# Side-chain replacements in a minibinder against a bacterial glutaredoxin domain

The target was a bacterial glutaredoxin domain-containing protein, and the binder was an 80-residue minibinder.

Target sequence: MIEIYGKENCPFCDRAKELCEQSGYEYNYNQLDVDFNRDELLELFPDAKTFPQITVGGEYIGGYQQFDEWHNTDWNEK

Starting binder: SMQERQERRMIELVLERIDREVSNPRIKRRLKEIATELVRESFENMPLVPGAKVVLTPDQFELFFEWAMRKIREEYKKLQ

Predicted structure:
């Protein structure tokens, strides 16, 4: 299960959702100030600097660039 | 700053595309207002820490531009 932590008007948040939808990945979208706040996100992911932040199967992947790299790895395609 | 330059460049490109693609003067003007605010807000809110600066790579800049144009096309449909 992919968890995306994002916000409104966020290009790479939208792109991460699109990547999941185009690839057939199940995902949950967690919305800033609805499902979490910045302090909670930084407690979970102390190295986070940007939106979005993404986990796969509970494993921290990082932001959109790391998620795109994860997607392009053969063992992750399914 | 580099972030401010990228923001200005993004706005320039988006407005140029609107000028080229939209003929109705009232819709064009409204879309330019929407696009400018969308880009500014998105750059301002991109960092997790308010006030921090983020510099886009060329690939990230292109993805941002494509995203902005998709949002603007959605707004265009509403204004027709």
């Amino acid at each position: 299960m992919i968890e995306i932590y994002g916000k409104e008007n966020c290009p790479f948040c939208d792109r991460a959702k699109e990547l999941c939808e185009q690839s057939g990945y199940e995902y949950n979208y967690n919305q800033l100030d609805v499902d979490f706040n910045r302090d909670e996100l930084l407690e979970l992911f102390p190295d986070a600097k940007t939106f979005p932040q993404i986990t796969v199967g509970g494993e921290y992947i990082g932001g959109y660039q790391q998620f795109d790299e994860w997607h392009n790895t053969d063992w992750n395609e399914k | 700053s580099m972030q401010e330059r990228q923001e200005r460049r993004m706005i320039e490109l988006v407005l140029e595309r609107i000028d080229r693609e939209v003929s109705n003067p009232r819709i064009k003007r409204r879309l330019k207002e929407i696009a400018t605010e969308l880009v500014r807000e998105s750059f301002e809110n991109m960092p997790l820490v308010p006030g921090a600066k983020v510099v886009l790579t060329p690939d990230q800049f292109e993805l941002f531009f494509e995203w902005a144009m998709r949002k603007i096309r959605e707004e265009y449909k509403k204004l027709q």

The site on the target included a loop from Lys7 to Cys10, the following helix bearing Pro11, Phe12, Asp14 and Glu18, and a patch where Arg38, Leu41 and Leu42 met the loop from Ala48 to Phe51. All structures and binding outcomes described here came from a structure prediction model, and none was measured. Each mutant was compared with the baseline, the best design up to that point.

1. Binder Gln60, which lay in helix 3 against target Phe12, was changed to Trp. The replacement was predicted to impair binding. The mutant could not be placed reliably on the target, so it is only an inference that the indole was too bulky there.

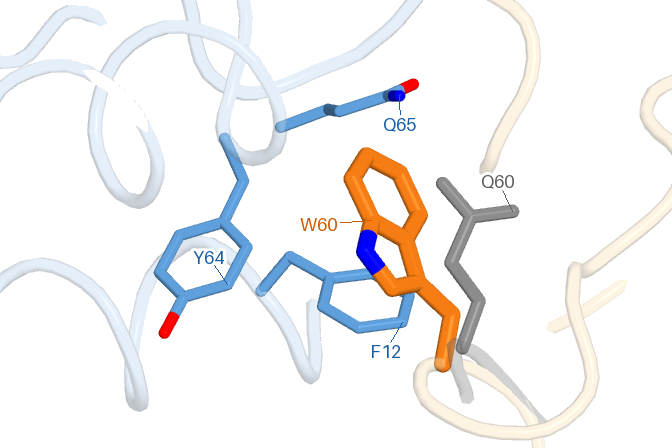
Gln60 to Trp near target Phe12, Tyr64 and Gln65, with the old side chain gray, the new one orange and target residues blue. These views use one predicted model apiece and draw its polar contacts as dashes; the discussion ignores those that don't recur across predictions.

2. Leu48 to Arg altered a binder loop residue that nestled among target Arg38, Leu41, Leu42 and Ala48 through Phe51, and hydrogen-bonded through its backbone to Arg38 and Lys49. This was predicted to impair binding. No dependable complex emerged, plausibly because a charge is costly to bury in a largely nonpolar pocket.

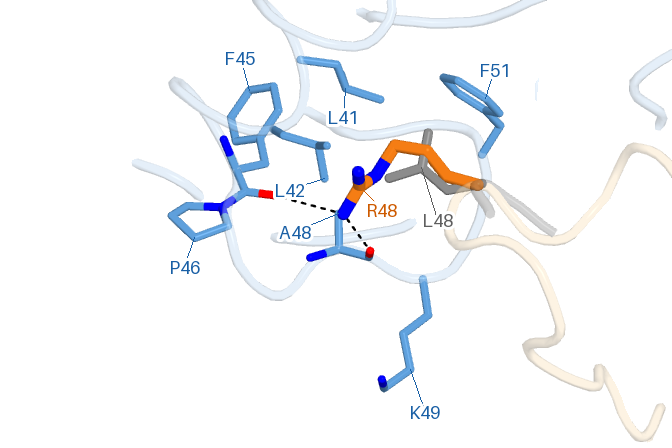
Leu48 to Arg among target Leu41, Leu42, Ala48, Lys49 and Phe51.

3. Leu63 to His and Lys71 to Pro were combined in binder helix 3, where the leucine touched target Phe12 and the lysine formed a salt bridge with target Asp14. The pair was predicted to impair binding, and the binder's placement became uncertain. Proline may have disturbed the helix while removing the charge, and histidine may have been too polar.

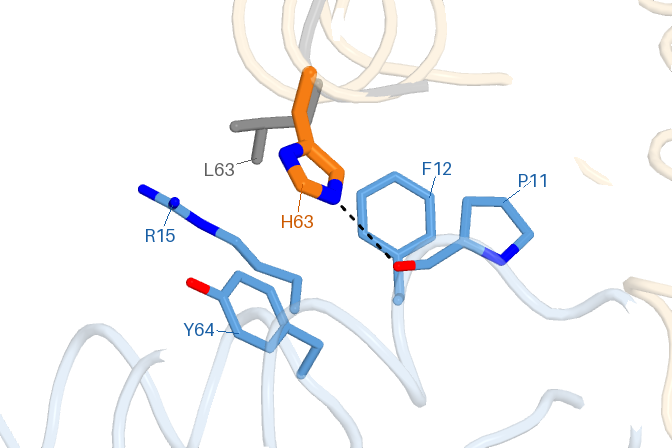
Leu63 to His beside target Pro11, Phe12, Arg15 and Tyr64.

4. Leu38 to His, in binder helix 2, came with Phe64 to Glu, in helix 3. The leucine only grazed target Asn9, whereas the phenylalanine rested on target Pro11. Together they were predicted to impair binding, leaving no well-defined complex. Aromatic rings stack well on proline, so losing that ring is a plausible cause, though it was not tested alone.

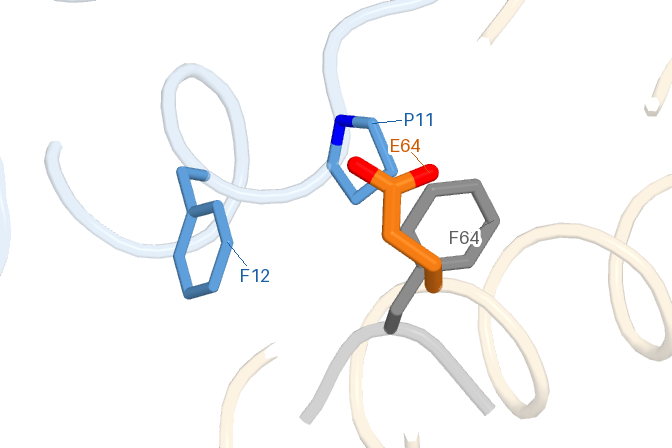
Phe64 to Glu beside target Pro11 and Phe12.

5. Asn45 to Tyr and Lys71 to Tyr changed a binder helix 2 residue lying against target Lys7 and the helix 3 partner of target Asp14. These replacements were predicted to impair binding. Without a reliable bound structure, both the missing positive charge and crowding near Lys7 remained possible explanations.

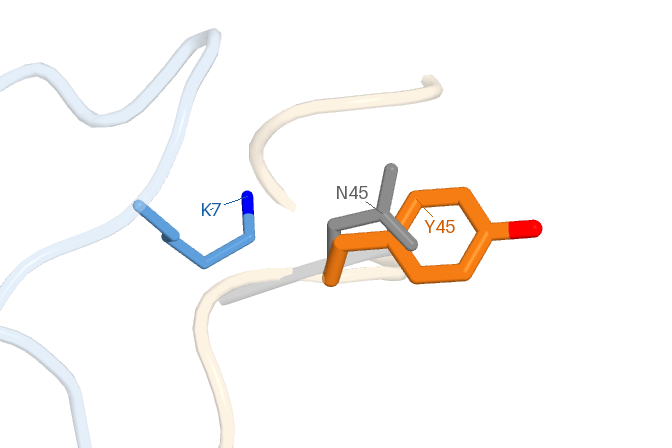
Asn45 to Tyr next to target Lys7.

6. Met46 to Leu, at the end of binder helix 2, was paired with Gln60 to Glu. The methionine brushed target Phe12, Thr50 and Phe51, and the glutamine contacted Phe12. The combination was predicted to improve binding and became the baseline. Both new residues packed against Phe12, and Leu46 made a backbone hydrogen bond with Phe51. Binder Asn45 gained a hydrogen bond to target Lys7 and binder Leu63 reached target Arg15, while binder Ser42 lost its bond to the target Asn9 backbone. Branched leucine may have seated the helix end better, but the glutamate could also have contributed.

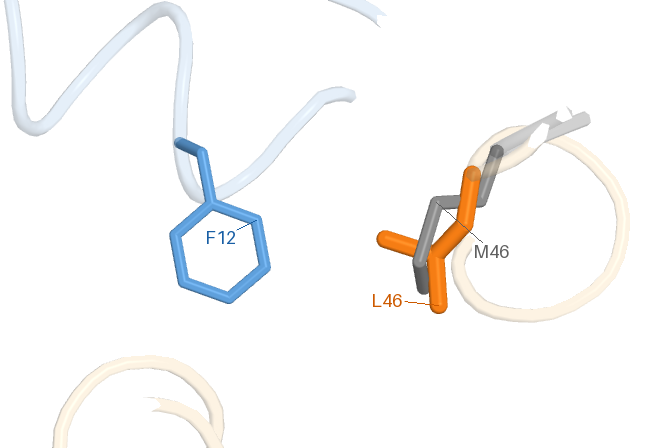
Met46 to Leu next to target Phe12.

7. Ser42 to Arg and Pro47 to Gly changed a binder helix 2 residue resting on target Pro11 and a loop residue skimming target Lys49, Thr50 and Phe51. They were predicted to impair binding severely, and no trustworthy arrangement was found. Arginine may have lacked room, or glycine may have loosened the loop.

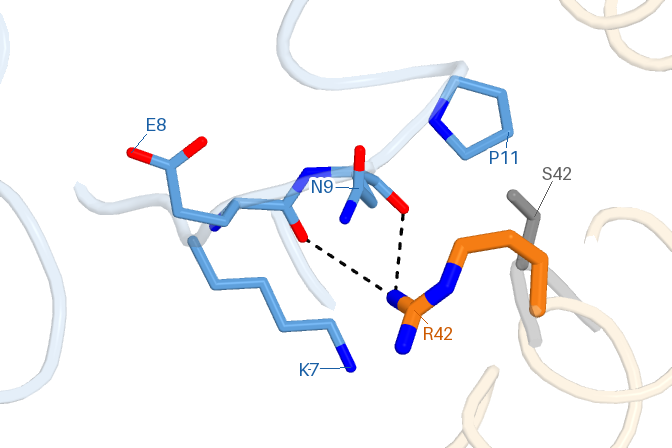
Ser42 to Arg near target Lys7, Glu8, Asn9 and Pro11.

8. Glu60 to Arg and Phe64 to Tyr altered binder residues that touched target Phe12 and Pro11, respectively. This pair was predicted to impair binding. Both contacts survived, and Arg60 added a hydrogen bond to target Gln65. However, binder Leu46 lost its backbone bond to target Phe51, and binder Arg70 came close to the similarly charged target Arg15. Those costs may have outweighed the new bond.

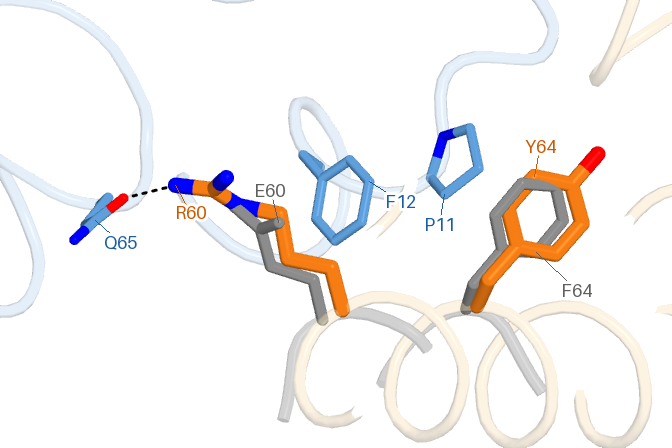
Glu60 to Arg and Phe64 to Tyr with target Pro11, Phe12 and Gln65.

9. Pro47 to Lys was made alone, at the binder loop position that lightly touched target Lys49, Thr50 and Phe51. It was predicted to improve binding greatly and was carried forward. The lysine itself made little contact, but binder Val49 gained a backbone hydrogen bond with target Lys49, and binder Asn45 settled against target Asn9. Binder Pro50 and Val54 lost their packing against target Arg38 and Thr50, respectively. Removing the proline ring probably let the loop pair differently with the target backbone. Glycine had also removed that ring, but it is more flexible and had come with Arg42.

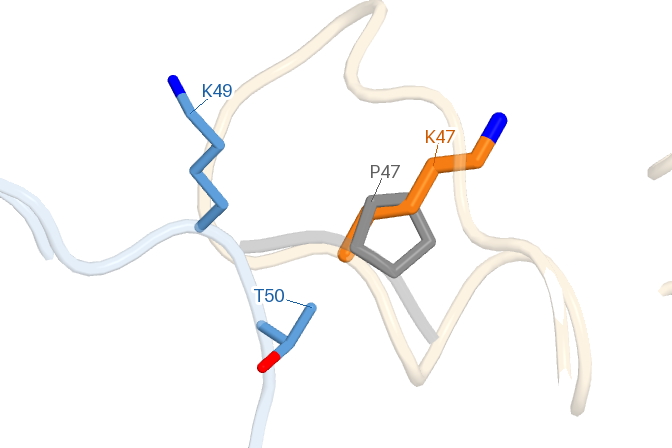
Pro47 to Lys near target Lys49 and Thr50.

10. Lys32 to Met, in binder helix 2, accompanied Ala52 to Tyr, in the loop. The lysine had no consistent target contact, and the alanine scarcely reached target Lys49. The two were predicted to improve binding, and both entered the baseline. Tyr52 lay against target Lys49 and Thr50, binder Val49 also packed against Lys49, and the backbone of binder Lys47 bonded to target Arg38. Met32 stayed off the interface, making the ring's added surface the likelier cause, although it was not isolated.

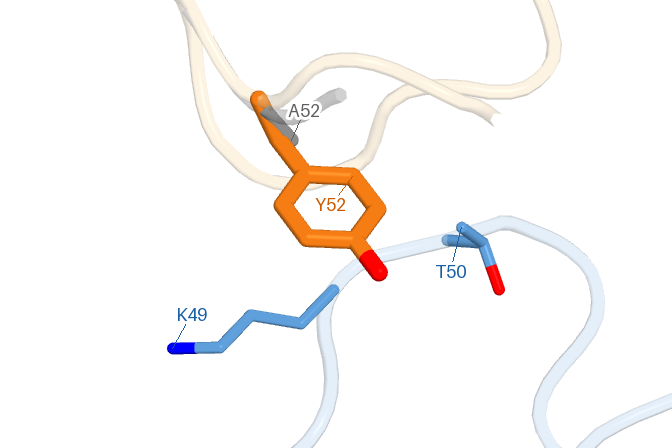
Ala52 to Tyr beside target Lys49 and Thr50.

11. Ser42 to Ala and Lys53 to Glu changed a binder residue against target Pro11 and a loop residue with no lasting target contact. They were predicted to improve binding and were kept. Ala42 still touched Pro11 and Glu53 found no steady partner, so the contacts did not explain the gain. Alanine's preference for helices or the altered net charge might have helped.

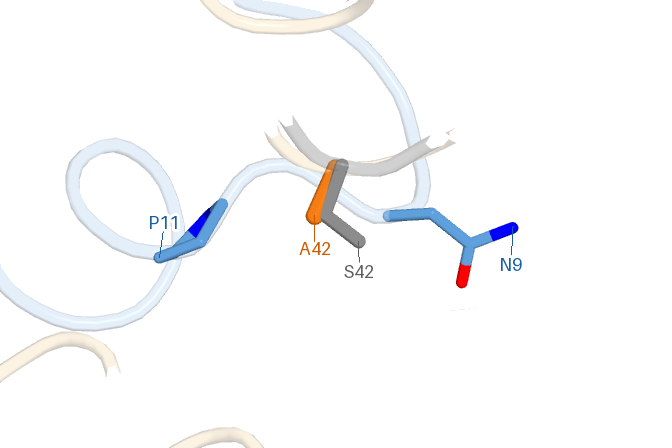
Ser42 to Ala beside target Asn9 and Pro11.

12. Ala42 to Gly and Leu46 to Ala shortened two binder residues touching target Pro11, the leucine also touching Phe12. Binding was predicted to be essentially unchanged, and the baseline stayed. Both positions lost packing, and binder Lys47 lost its bond to target Arg38, but Ala46 retained the backbone bond with target Phe51. New contacts from binder Asn45 to target Cys10 and binder Leu63 to target Phe12 may have compensated.

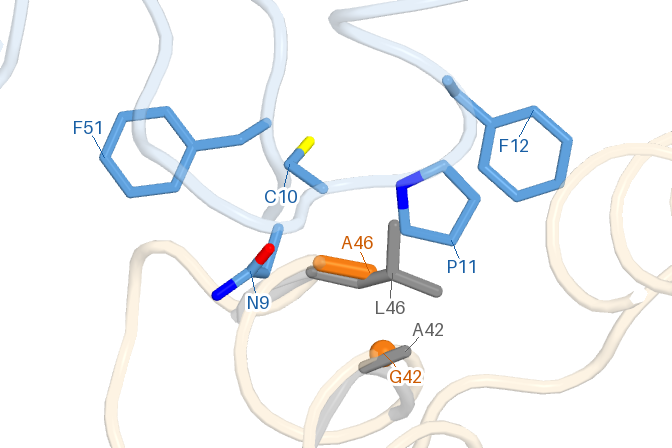
Leu46 to Ala and Ala42 to Gly with target Asn9, Cys10, Pro11, Phe12 and Phe51.

13. Leu48 to Asn changed the binder residue enclosed by target Arg38, Leu41, Leu42 and Ala48 through Phe51. This was predicted to impair binding severely. Asparagine added hydrogen bonds to target Arg38 and the Ala48 backbone but no longer packed against Leu42 or Thr50, and binder Lys47 and Val49 lost their backbone bonds to the target. Taken with the arginine mutant, this suggested that polar groups could not substitute for nonpolar filling of the pocket.

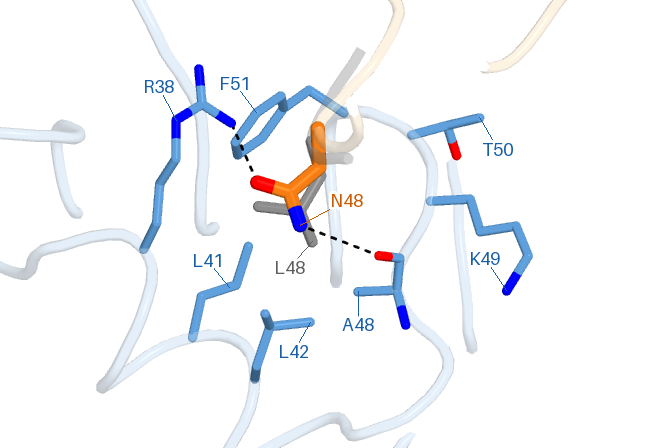
Leu48 to Asn among target Arg38, Leu41, Leu42 and Ala48 through Phe51.

14. Leu46 to Tyr was combined with Tyr52 to Ile. The binder's leucine had contacted target Pro11 and Phe12, and its tyrosine had covered target Lys49 and Thr50. The replacements were predicted to impair binding greatly. Tyr46 touched target Phe12, Thr50 and Phe51 but left Pro11, while Ile52 reached only Lys49. The backbone bonds from binder Lys47 and Val49 disappeared, suggesting that one or both replacements had displaced the loop.

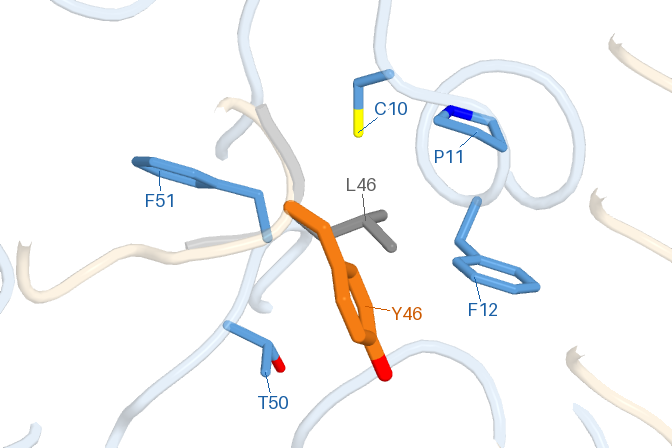
Leu46 to Tyr with target Cys10, Pro11, Phe12, Thr50 and Phe51.

15. Asn45 to Tyr was now made alone. In the baseline, this binder asparagine hydrogen-bonded to target Lys7 and the backbone of Glu8 and Asn9. The replacement was predicted to impair binding sharply. Tyrosine kept only the packing against Lys7, presumably because its long ring could not reproduce the bonding geometry of a compact amide.

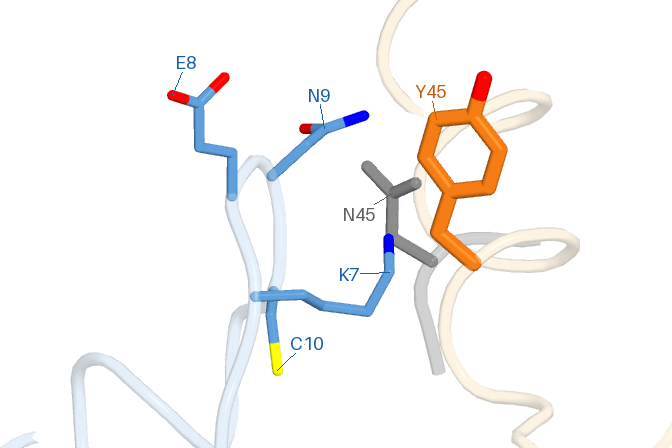
Asn45 to Tyr beside target Lys7, Glu8, Asn9 and Cys10.

16. Leu46 to Met and Tyr52 to Ala restored two of the binder's starting residues. The leucine had rested on target Pro11 and Phe12, and the tyrosine on target Lys49 and Thr50. Reverting them was predicted to impair binding. Met46 preserved the leucine's contacts, and binder Leu63 and Phe64 gained contact with Phe12, but Ala52 hardly met Lys49. Loss of the ring was therefore the more likely cause.

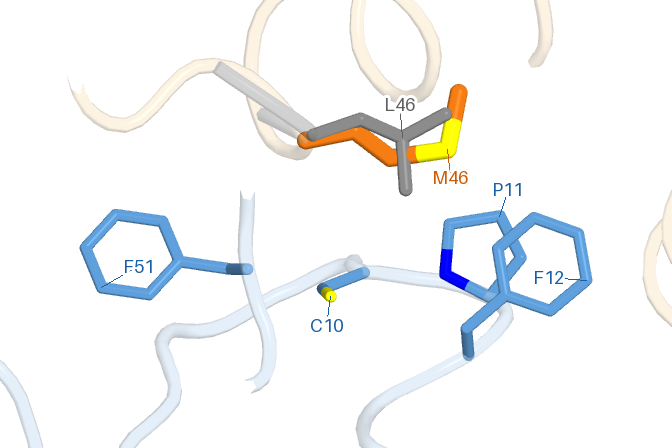
Leu46 to Met with target Cys10, Pro11, Phe12 and Phe51.

The best design was mutant 11, which carried Lys32 to Met, Ser42 to Ala, Met46 to Leu, Pro47 to Lys, Ala52 to Tyr, Lys53 to Glu and Gln60 to Glu. Together these were predicted to improve binding greatly over the start, and the interface was modelled with confidence.

Final binder: SMQERQERRMIELVLERIDREVSNPRIKRRLMEIATELVREAFENLKLVPGYEVVLTPDEFELFFEWAMRKIREEYKKLQ

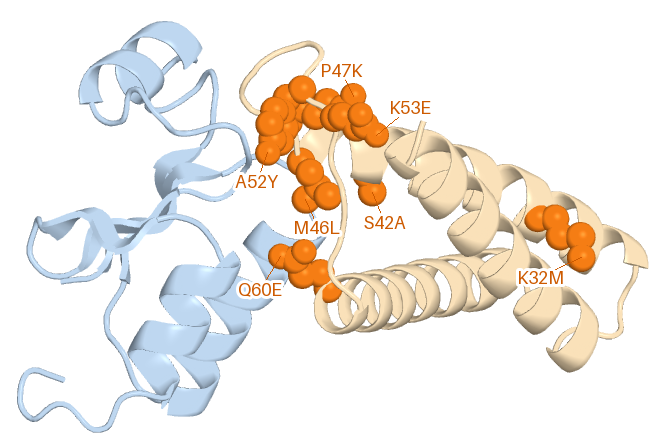
The final complex, with the target pale blue, the binder pale orange and side chains that differ from the start as orange spheres.

For this target, the predictions most clearly favored nonpolar leucine at binder position 48 in the pocket by target Leu41, Leu42 and Phe51, a compact amide at 45 bonding to target Lys7 through Asn9, and lysine over proline at 47, apparently for backbone pairing with the target. Evidence from paired replacements also favored an aromatic ring at binder position 52 over target Lys49 and Thr50, a small residue at 42, an aliphatic one at 46 and glutamate at 60. Binder helix 3 completed the modelled interface, with Phe64 and Trp67 on target Pro11, and Arg70 and Lys71 paired with target Glu18 and Asp14, though none of these four was tested singly. The predictions argued against polar or charged residues at binder position 48, tyrosine at 45 and tryptophan at 60. Less certainly, they disfavored arginine at 42 or 60, tyrosine at 46, glutamate at 64 and loss of the lysine at 71.